# Nanobody substitutions against TsaE

The target was the tRNA threonylcarbamoyladenosine biosynthesis protein TsaE from Bacillota.

Target sequence: MHREELFSGFAAETQSEEETTALGRALAGCLKKGDRLLLYGEPGAGKTALTRGICQGLGYDDYVTSPTFAIVNQYPARIPVYHFDLYRISPEDLYDIGVEEYLGGDGICIVEWPDGAEDILGEPSIRIGIEKAGECLRRVSILGGKGEGR

Starting nanobody, numbered sequentially: QVQLVESGGGLVQAGGSLRLSCAASGFTIKYFAIGWYRQAPGKEREFVAAISGSDGSTYYADSVKGRFTISRDNAKNTVYLQMNSLKPEDTAVYYCAVGLFFGPTRLRYYAYWGQGTQVTVSS

The two are predicted to dock like this:
């Protein structure tokens, strides 16, 4: 898929964790340094599986797990990936970890559970929502950020 | 680029009807939640109605149930809000918005907003 097509709105269904990971690998080809991705969805919807796929598509095949207790994990892929989980984090905690250094860096930021922190995170490159639509079925929707049509 | 344009607002007497349109460009509406919100002077923006991108399920605020109907025309890439039995309390600027999720009543999940269209209901 091409970056312009992705950023004009994209939706897909996946029927397994493996398919969600494969979607992440396809998305990786559309990403570049400086991209910020906000991932929305309920627990167990597949956000970490999608993140794992993105990392794989960027050449990182080791473990990818939710950084809920660590706040941020770094994966040394072809483009460094900074993986955040803000589920347990207040906006004040984001300042304490120096989130602006990651957002201004030359990697890709992937933020799970960005709810309530969007003002601090700023305008993302894309927003991704994952919803359970059945036992194994997931619906993934993607919208480009403001101004990403360039 | 993603764009939403509302139209169909105006002045109407209580008990009257209006049909608002939300024309979308730069994306395909059938895959996303499209919602209507309204804001009266001095009040917070409040949810009115939404239609889900997954199965077309509709959602309404209690204050408008039975009077307002949201619908979607995928061929025209447009969402409509049919407003019947209008009351002075419905006076507000009405905004349409696009969001990511199938449970589309939460304001912060809406990524893009239109410019708004004024609805004024006189007594």
């Amino acid at each position: 898929m091409h970056r312009e097509e992705l950023f004009s709105g994209f939706a897909a269904e996946t029927q397994s964790e493996e398919e969600t990971t494969a979607l992440g690998r396809a998305l990786a080809g559309c990403l570049k340094k400086g991209d910020r991705l906000l991932l929305y969805g309920e627990p167990g919807a597949g956000k970490t599986a999608l993140t794992r796929g993105i990392c794989q598509g960027l050449g990182y095949d080791d473990y990818v797990t939710s950084p809920t207790f660590a706040i941020v994990n770094q994966y040394p892929a072809r483009i460094p990936v900074y993986h955040f989980d803000l589920y347990r984090i207040s906006p004040e905690d984001l300042y304490d970890i120096g989130v602006e250094e990651y957002l201004g860096g030359d990697g890709i930021c992937i933020v799970e559970w960005p709810d309530g922190a969007e003002d601090i995170l700023g305008e993302p490159s894309i927003r991704i929502g994952i919803e359970k639509a059945g036992e194994c079925l997931r619906r993934v929707s993607i919208l480009g950020g403001k101004g990403e049509g360039r | 680029q993603v764009q939403l344009v509302e139209s169909g607002g105006g002045l109407v007497q209580a008990g009257g009807s209006l049909r608002l349109s939300c024309a979308a460009s730069g994306f395909t509406i059938k895959y996303f939640a499209i919602g209507w919100y309204r804001q009266a002077p001095g009040k917070e923006r409040e949810f009115v109605a939404a239609i889900s991108g997954s199965d077309g399920s509709t959602y309404y605020a209690d204050s408008v149930k039975g009077r307002f109907t949201i619908s979607r025309d995928n061929a025209k890439n447009t969402v409509y809000l049919q407003m019947n039995s209008l009351k002075p309390e419905d006076t507000a600027v009405y905004y349409c918005a696009v969001g990511l999720f199938f449970g589309p009543t939460r304001l912060r999940y809406y990524a893009y907003w239109g410019q708004g269209t004024q609805v004024t209901v006189s007594s």

All structures and outcomes here were computed, and no affinity was measured.

## Round 1: F102N

Binder F102, in CDR3, had no contacts that could be assigned, because the starting nanobody could not be placed reliably on the target. Replacing it with asparagine was predicted to boost binding, and the variant became the current lead.

N102 lay against target R139 and hydrogen-bonded to it, while its backbone bonded to target E131. A small polar amide probably suited this charged patch better than a phenyl ring.

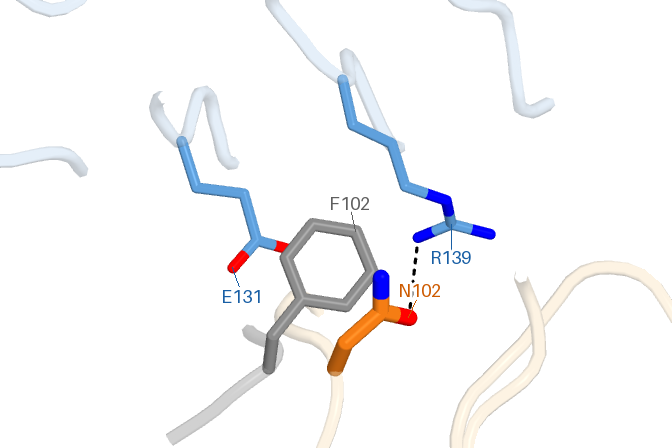
F102N near target E131 and R139, with the old side chain in gray, the new one in orange and target residues in blue. The close-ups each come from a single predicted structure, whose polar contacts are dashed; some don't hold up in repeat predictions, and the text doesn't count them.

## Round 2: Y109F

In CDR3, binder Y109 rested against target Y40 and D115 and hydrogen-bonded to D115. The phenylalanine variant was a poorer predicted binder and was dropped.

Its position on the target became uncertain. Since only the hydroxyl had been removed, D115 likely needed a hydrogen-bond donor here.

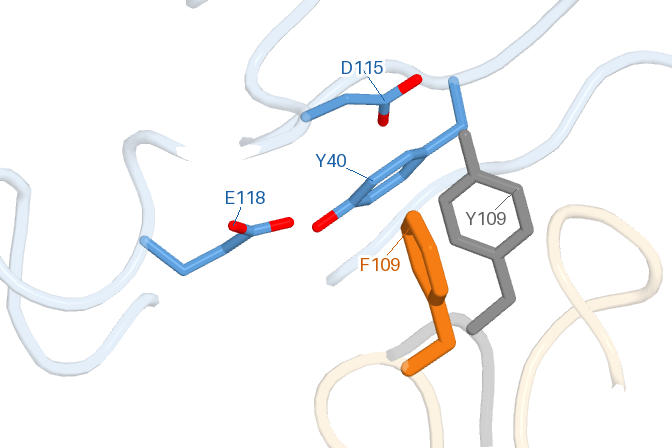
Y109F beside target Y40, D115 and E118.

## Round 3: F101P and R108Y

Both substitutions fell in CDR3, where binder F101 covered target Y40, G41 and G129 through E131, and binder R108 touched target D115. Predicted binding was sharply reduced, so neither was kept.

No dependable binding mode remained. Proline could have distorted the loop, and tyrosine removed a positive charge near an acidic residue, but the two effects could not be separated.

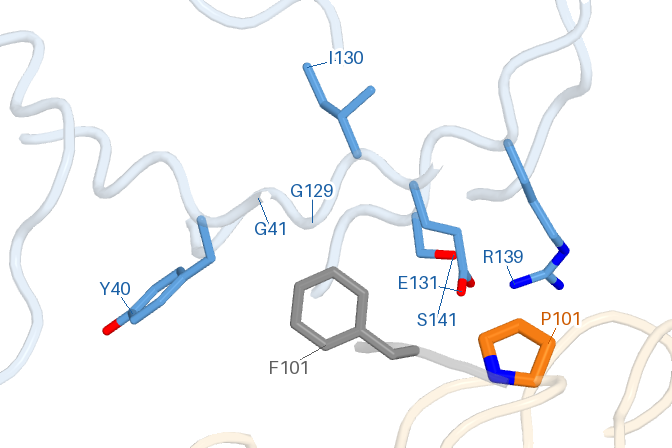
F101P laid onto the earlier pose, near target Y40, G41, G129 through E131, R139 and S141.

## Round 4: N102G

This substitution removed the binder side chain that met target R139, at a position whose backbone bonded to target E131. The variant ranked lower, and N102 stayed.

The model could no longer settle on an arrangement. Glycine, like the original phenylalanine, has no polar side chain, which suggested that the amide itself was useful.

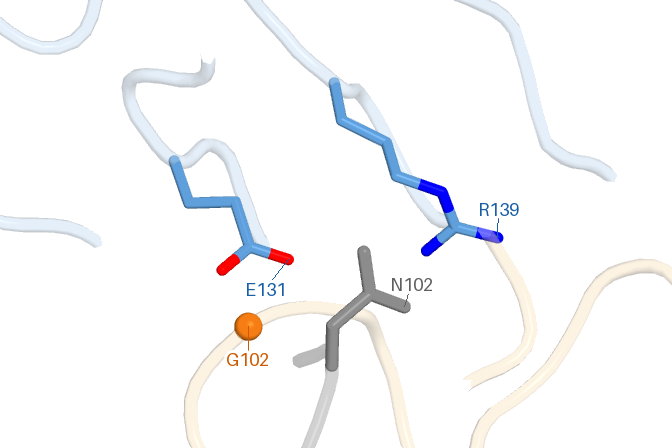
N102G laid onto the earlier pose, with target E131 and R139.

## Round 5: G99S

Binder G99, in CDR3, had no consistent contact with the target. Serine there was predicted to destabilize the complex severely and was discarded.

The docking became unreliable, which lost contacts could not explain. The loop may have needed glycine's backbone freedom, or lacked room for a side chain.

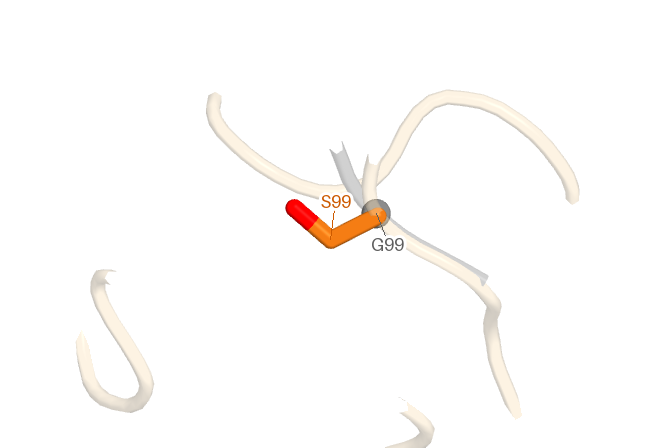
G99S laid onto the earlier pose, with no target residue close enough to draw.

## Round 6: F101H

Here histidine alone replaced binder F101, the ring spanning target Y40, G41 and G129 through E131. The result was a much poorer predicted binder, leaving the current lead in place.

H101 gave no well-defined complex. Perhaps imidazole kept the awkward bulk of a ring while offering less hydrophobic contact.

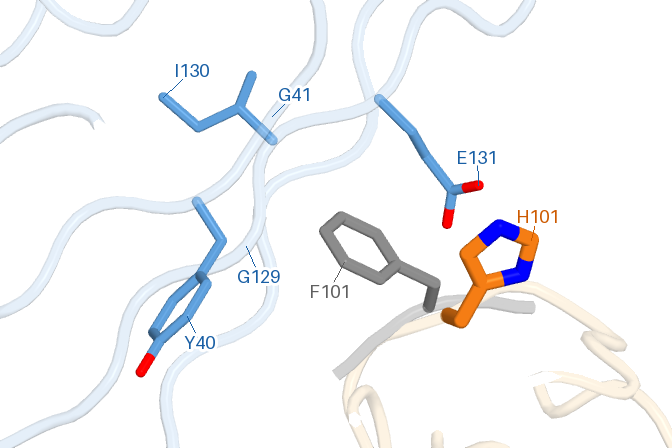
F101H laid onto the earlier pose, near target Y40, G41 and G129 through E131.

## Round 7: Y112N

At the end of CDR3, binder Y112 hydrogen-bonded to the backbone of target G144 and G145 and leaned on G145. Asparagine was predicted to diminish binding, so tyrosine was retained.

The variant's placement was uncertain. Asparagine can also form hydrogen bonds, but it was probably too short to reach this target loop.

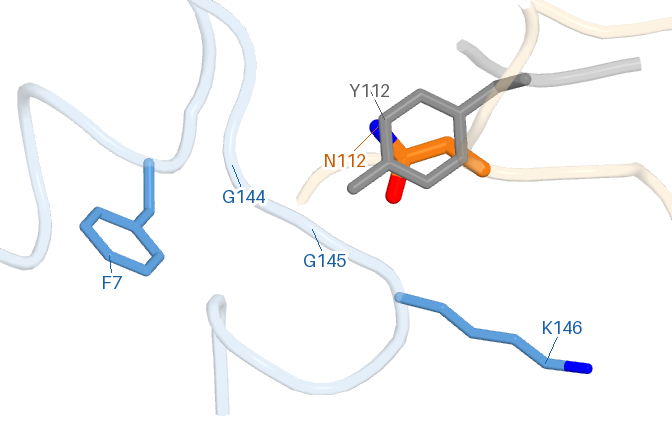
Y112N near target F7, G144, G145 and K146.

## Round 8: F101N

Binder F101, still lying across target Y40, G41 and G129 through E131, was changed to asparagine. This variant ranked higher and took over as the current lead.

N101 only grazed target E131 and S141, and the nanobody shifted. Binder Y31 now touched target A11, binder S54 hydrogen-bonded to E131, and binder L100 settled against S141. Backbone hydrogen bonds from binder Y31, L100 and N102, to target R139, S141 and E131 respectively, were lost. The benefit may have come from the new seating, permitted by a side chain smaller than either phenylalanine or histidine.

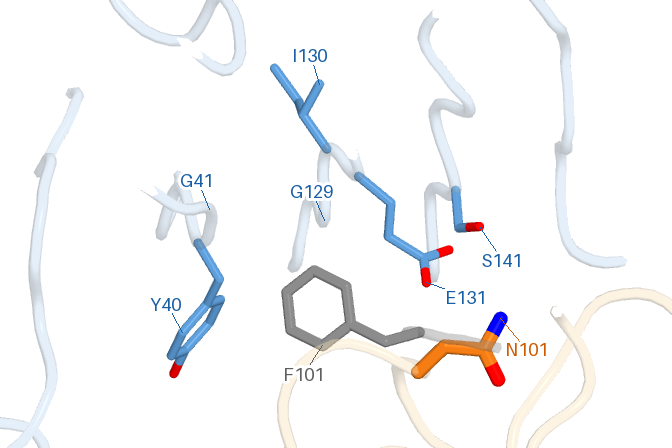
F101N among target Y40, G41, G129 through E131 and S141.

## Round 9: G26L

Binder G26, in CDR1, only brushed target S8. With leucine, predicted binding was essentially unchanged, and the substitution was not carried forward.

L26 made the same marginal contact, so the added hydrophobic surface apparently found little to cover.

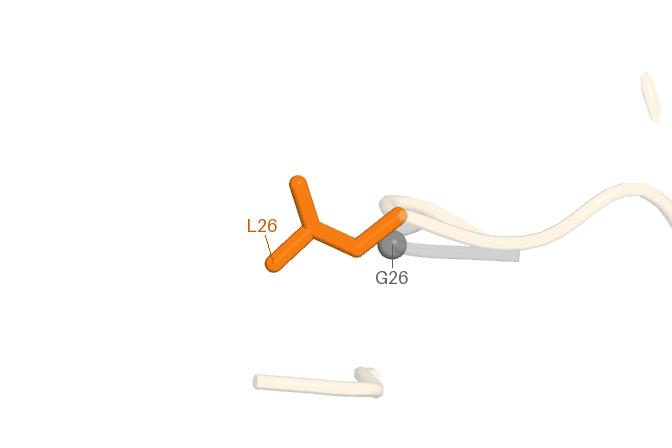
G26L, with no target residue close enough to draw.

## Round 10: S54D

In CDR2, binder S54 hydrogen-bonded to target E131. The aspartate variant ranked about level with the current lead, which kept its serine.

D54 had no lasting target contact, while binder Y112 gained one with target G144. The serine's bond was either a minor contributor or compensated elsewhere.

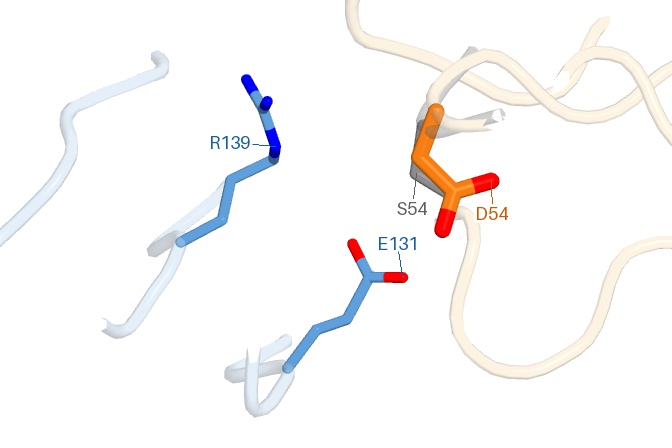
S54D near target E131 and R139.

## Round 11: Y31D

Binder Y31, in CDR1, sat against target A11. Aspartate was predicted to boost binding substantially, making this variant the current lead.

D31 touched the same alanine, so the contacts did not explain the gain. Shedding a bulky ring might have let CDR1 sit more comfortably, although the new charge could also have mattered.

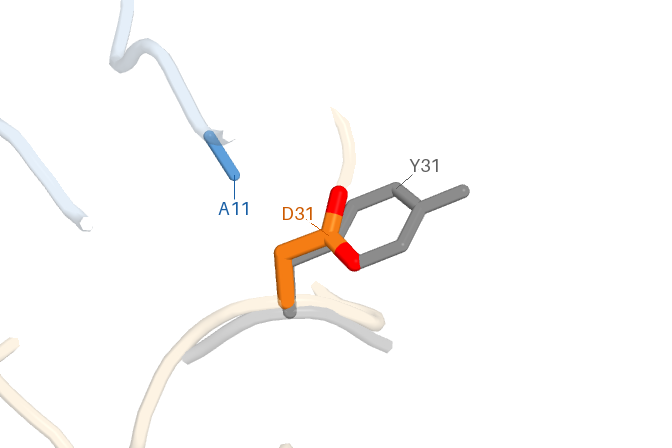
Y31D next to target A11.

## Round 12: L100Y and R108Y

Binder L100, in CDR3, nestled among target Y40, R127, G129, S141 and L143. Binder R108 by now touched target E118, formed a salt bridge with D119 and bonded through its backbone to R127. Making both tyrosine was predicted to destabilize the complex greatly, and the pair was rejected.

No trustworthy arrangement emerged. Crowding at position 100 and loss of the salt bridge were both plausible causes. R108Y had now appeared in two poorly ranked pairs, but never alone.

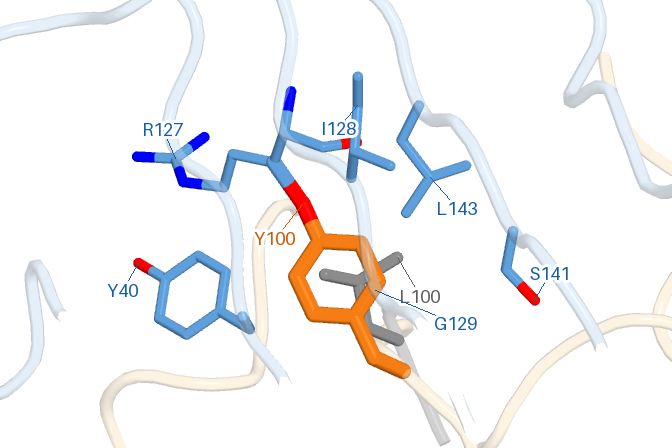
L100Y among target Y40, R127 through G129, S141 and L143.

## Round 13: A111V

Binder A111, in CDR3, was in contact with target L143. Valine reduced predicted binding and was not adopted.

V111 still reached L143, but binder V98 and Y112 no longer did. Binder R108 gained a salt bridge with target E118 and lost its backbone bond to R127. The branched side chain seemed to push its neighbors off the target.

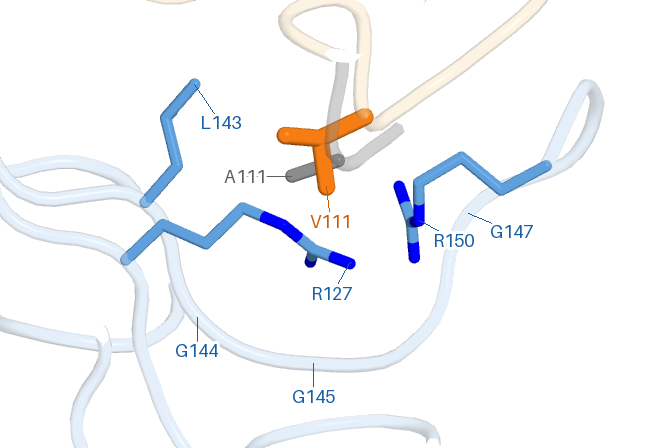
A111V near target R127, L143, G144 and G145.

## Round 14: Y110W

Binder Y110, also in CDR3, made only glancing contact with target R127. The tryptophan variant ranked far lower and was set aside.

W110 held no steady target contact, and the nanobody moved. Binder S54 switched its hydrogen bond from target E131 to R139, binder F32 met target I142, and the backbone of binder G103 bonded to E131. Binder V2 left target S8, and binder N102 lost its bond to the backbone of target I130. The larger ring probably acted indirectly, by reshaping CDR3.

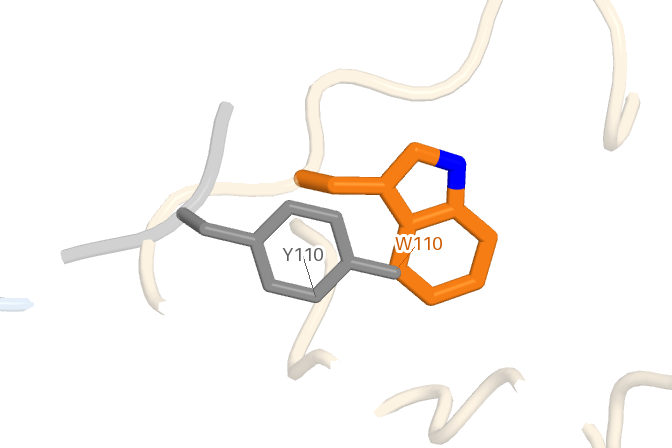
Y110W, with no target residue close enough to draw.

## Round 15: S54K and Y109V

Binder S54 bonded to target E131, while binder Y109 lay against target Y40 and hydrogen-bonded to D115. Together, lysine and valine gave a far poorer predicted binder, and both were dropped.

The complex could not be modelled with confidence. Valine, like phenylalanine earlier, offered D115 no side-chain donor, although lysine could have shared the blame.

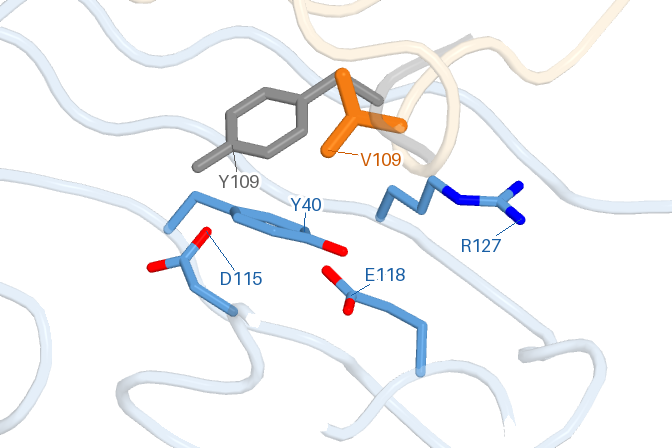
Y109V near target Y40, D115, E118 and R127.

## Round 16: N101H and A111Y

In the current lead, binder N101 touched and hydrogen-bonded to target E131, and binder A111 met target L143. The double substitution was predicted to diminish binding markedly, so neither was retained.

H101 touched E131 without the hydrogen bond, and Y111 reached target R127 and L143. Binder D31 gained a backbone bond to target S141, but binder V2, S54 and V98 lost their contacts with target S8, E131 and L143, respectively. Extra bulk at either position could have been responsible, in line with rounds 6 and 13.

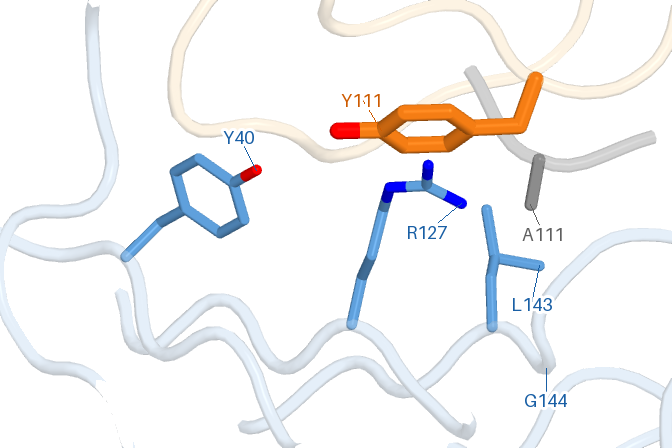
A111Y near target Y40, R127, L143 and G144.

## Round 17: F27L and Y109R

Binder F27, in CDR1, skimmed target S8, and binder Y109 still contacted target Y40 and hydrogen-bonded to D115. Predicted binding was improved, and both substitutions entered the current lead.

L27 rested more fully against S8. R109 kept the Y40 contact and formed salt bridges with target D115 and E118. Arginine plausibly supplied the donor that phenylalanine and valine lacked, along with a complementary charge, but neither substitution was tested alone.

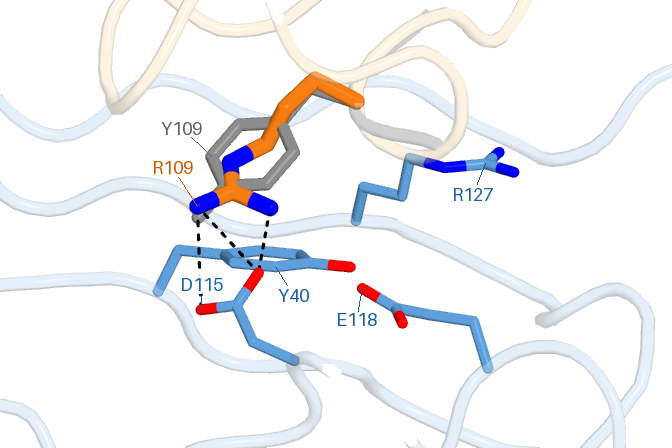
Y109R beside target Y40, D115, E118 and R127.

## The final design and what TsaE favors

The best design combined F27L, Y31D, F101N, F102N and Y109R. It ranked far above the start and had a confidently predicted interface.

Final sequence: QVQLVESGGGLVQAGGSLRLSCAASGLTIKDFAIGWYRQAPGKEREFVAAISGSDGSTYYADSVKGRFTISRDNAKNTVYLQMNSLKPEDTAVYYCAVGLNNGPTRLRRYAYWGQGTQVTVSS

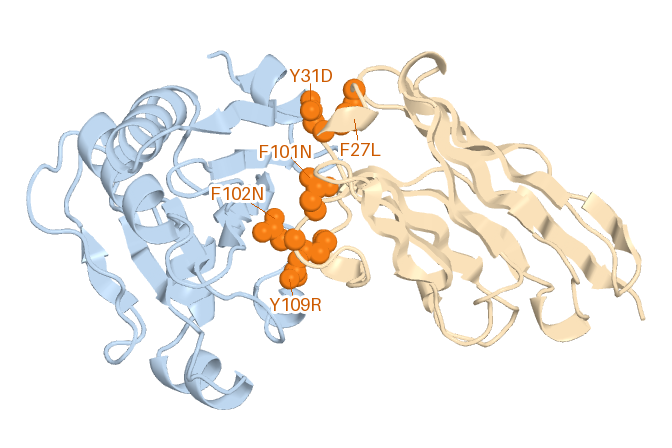
The final complex, with the target in pale blue, the binder in pale orange and side chains that differ from the start as orange spheres.

The predictions favored a binder that met the target's exposed strands mainly through CDR3. Binder L100 provided hydrophobic contact from target Y40 to L143, and binder F32, V98, A111 and Y112 also gathered around L143. Small amides suited binder positions 101 and 102, which hydrogen-bonded to target E131 and the backbone of I130. The long tyrosine at binder position 112 reached the backbone of target F7 and G144.

The acidic patch of target D115, E118 and D119 was matched by binder R106, R108 and R109, and position 109 appeared to need a hydrogen-bond donor. In CDR1, the predictions preferred aspartate to tyrosine at position 31, while binder positions 26 and 54 each tolerated a change.

The predictions argued against rings at binder positions 101 and 102, glycine at 102, a purely nonpolar residue at 109 and a short one at 112. They also disfavored enlarging binder G99, Y110 or A111, where even little or no direct target contact did not mean there was room to spare.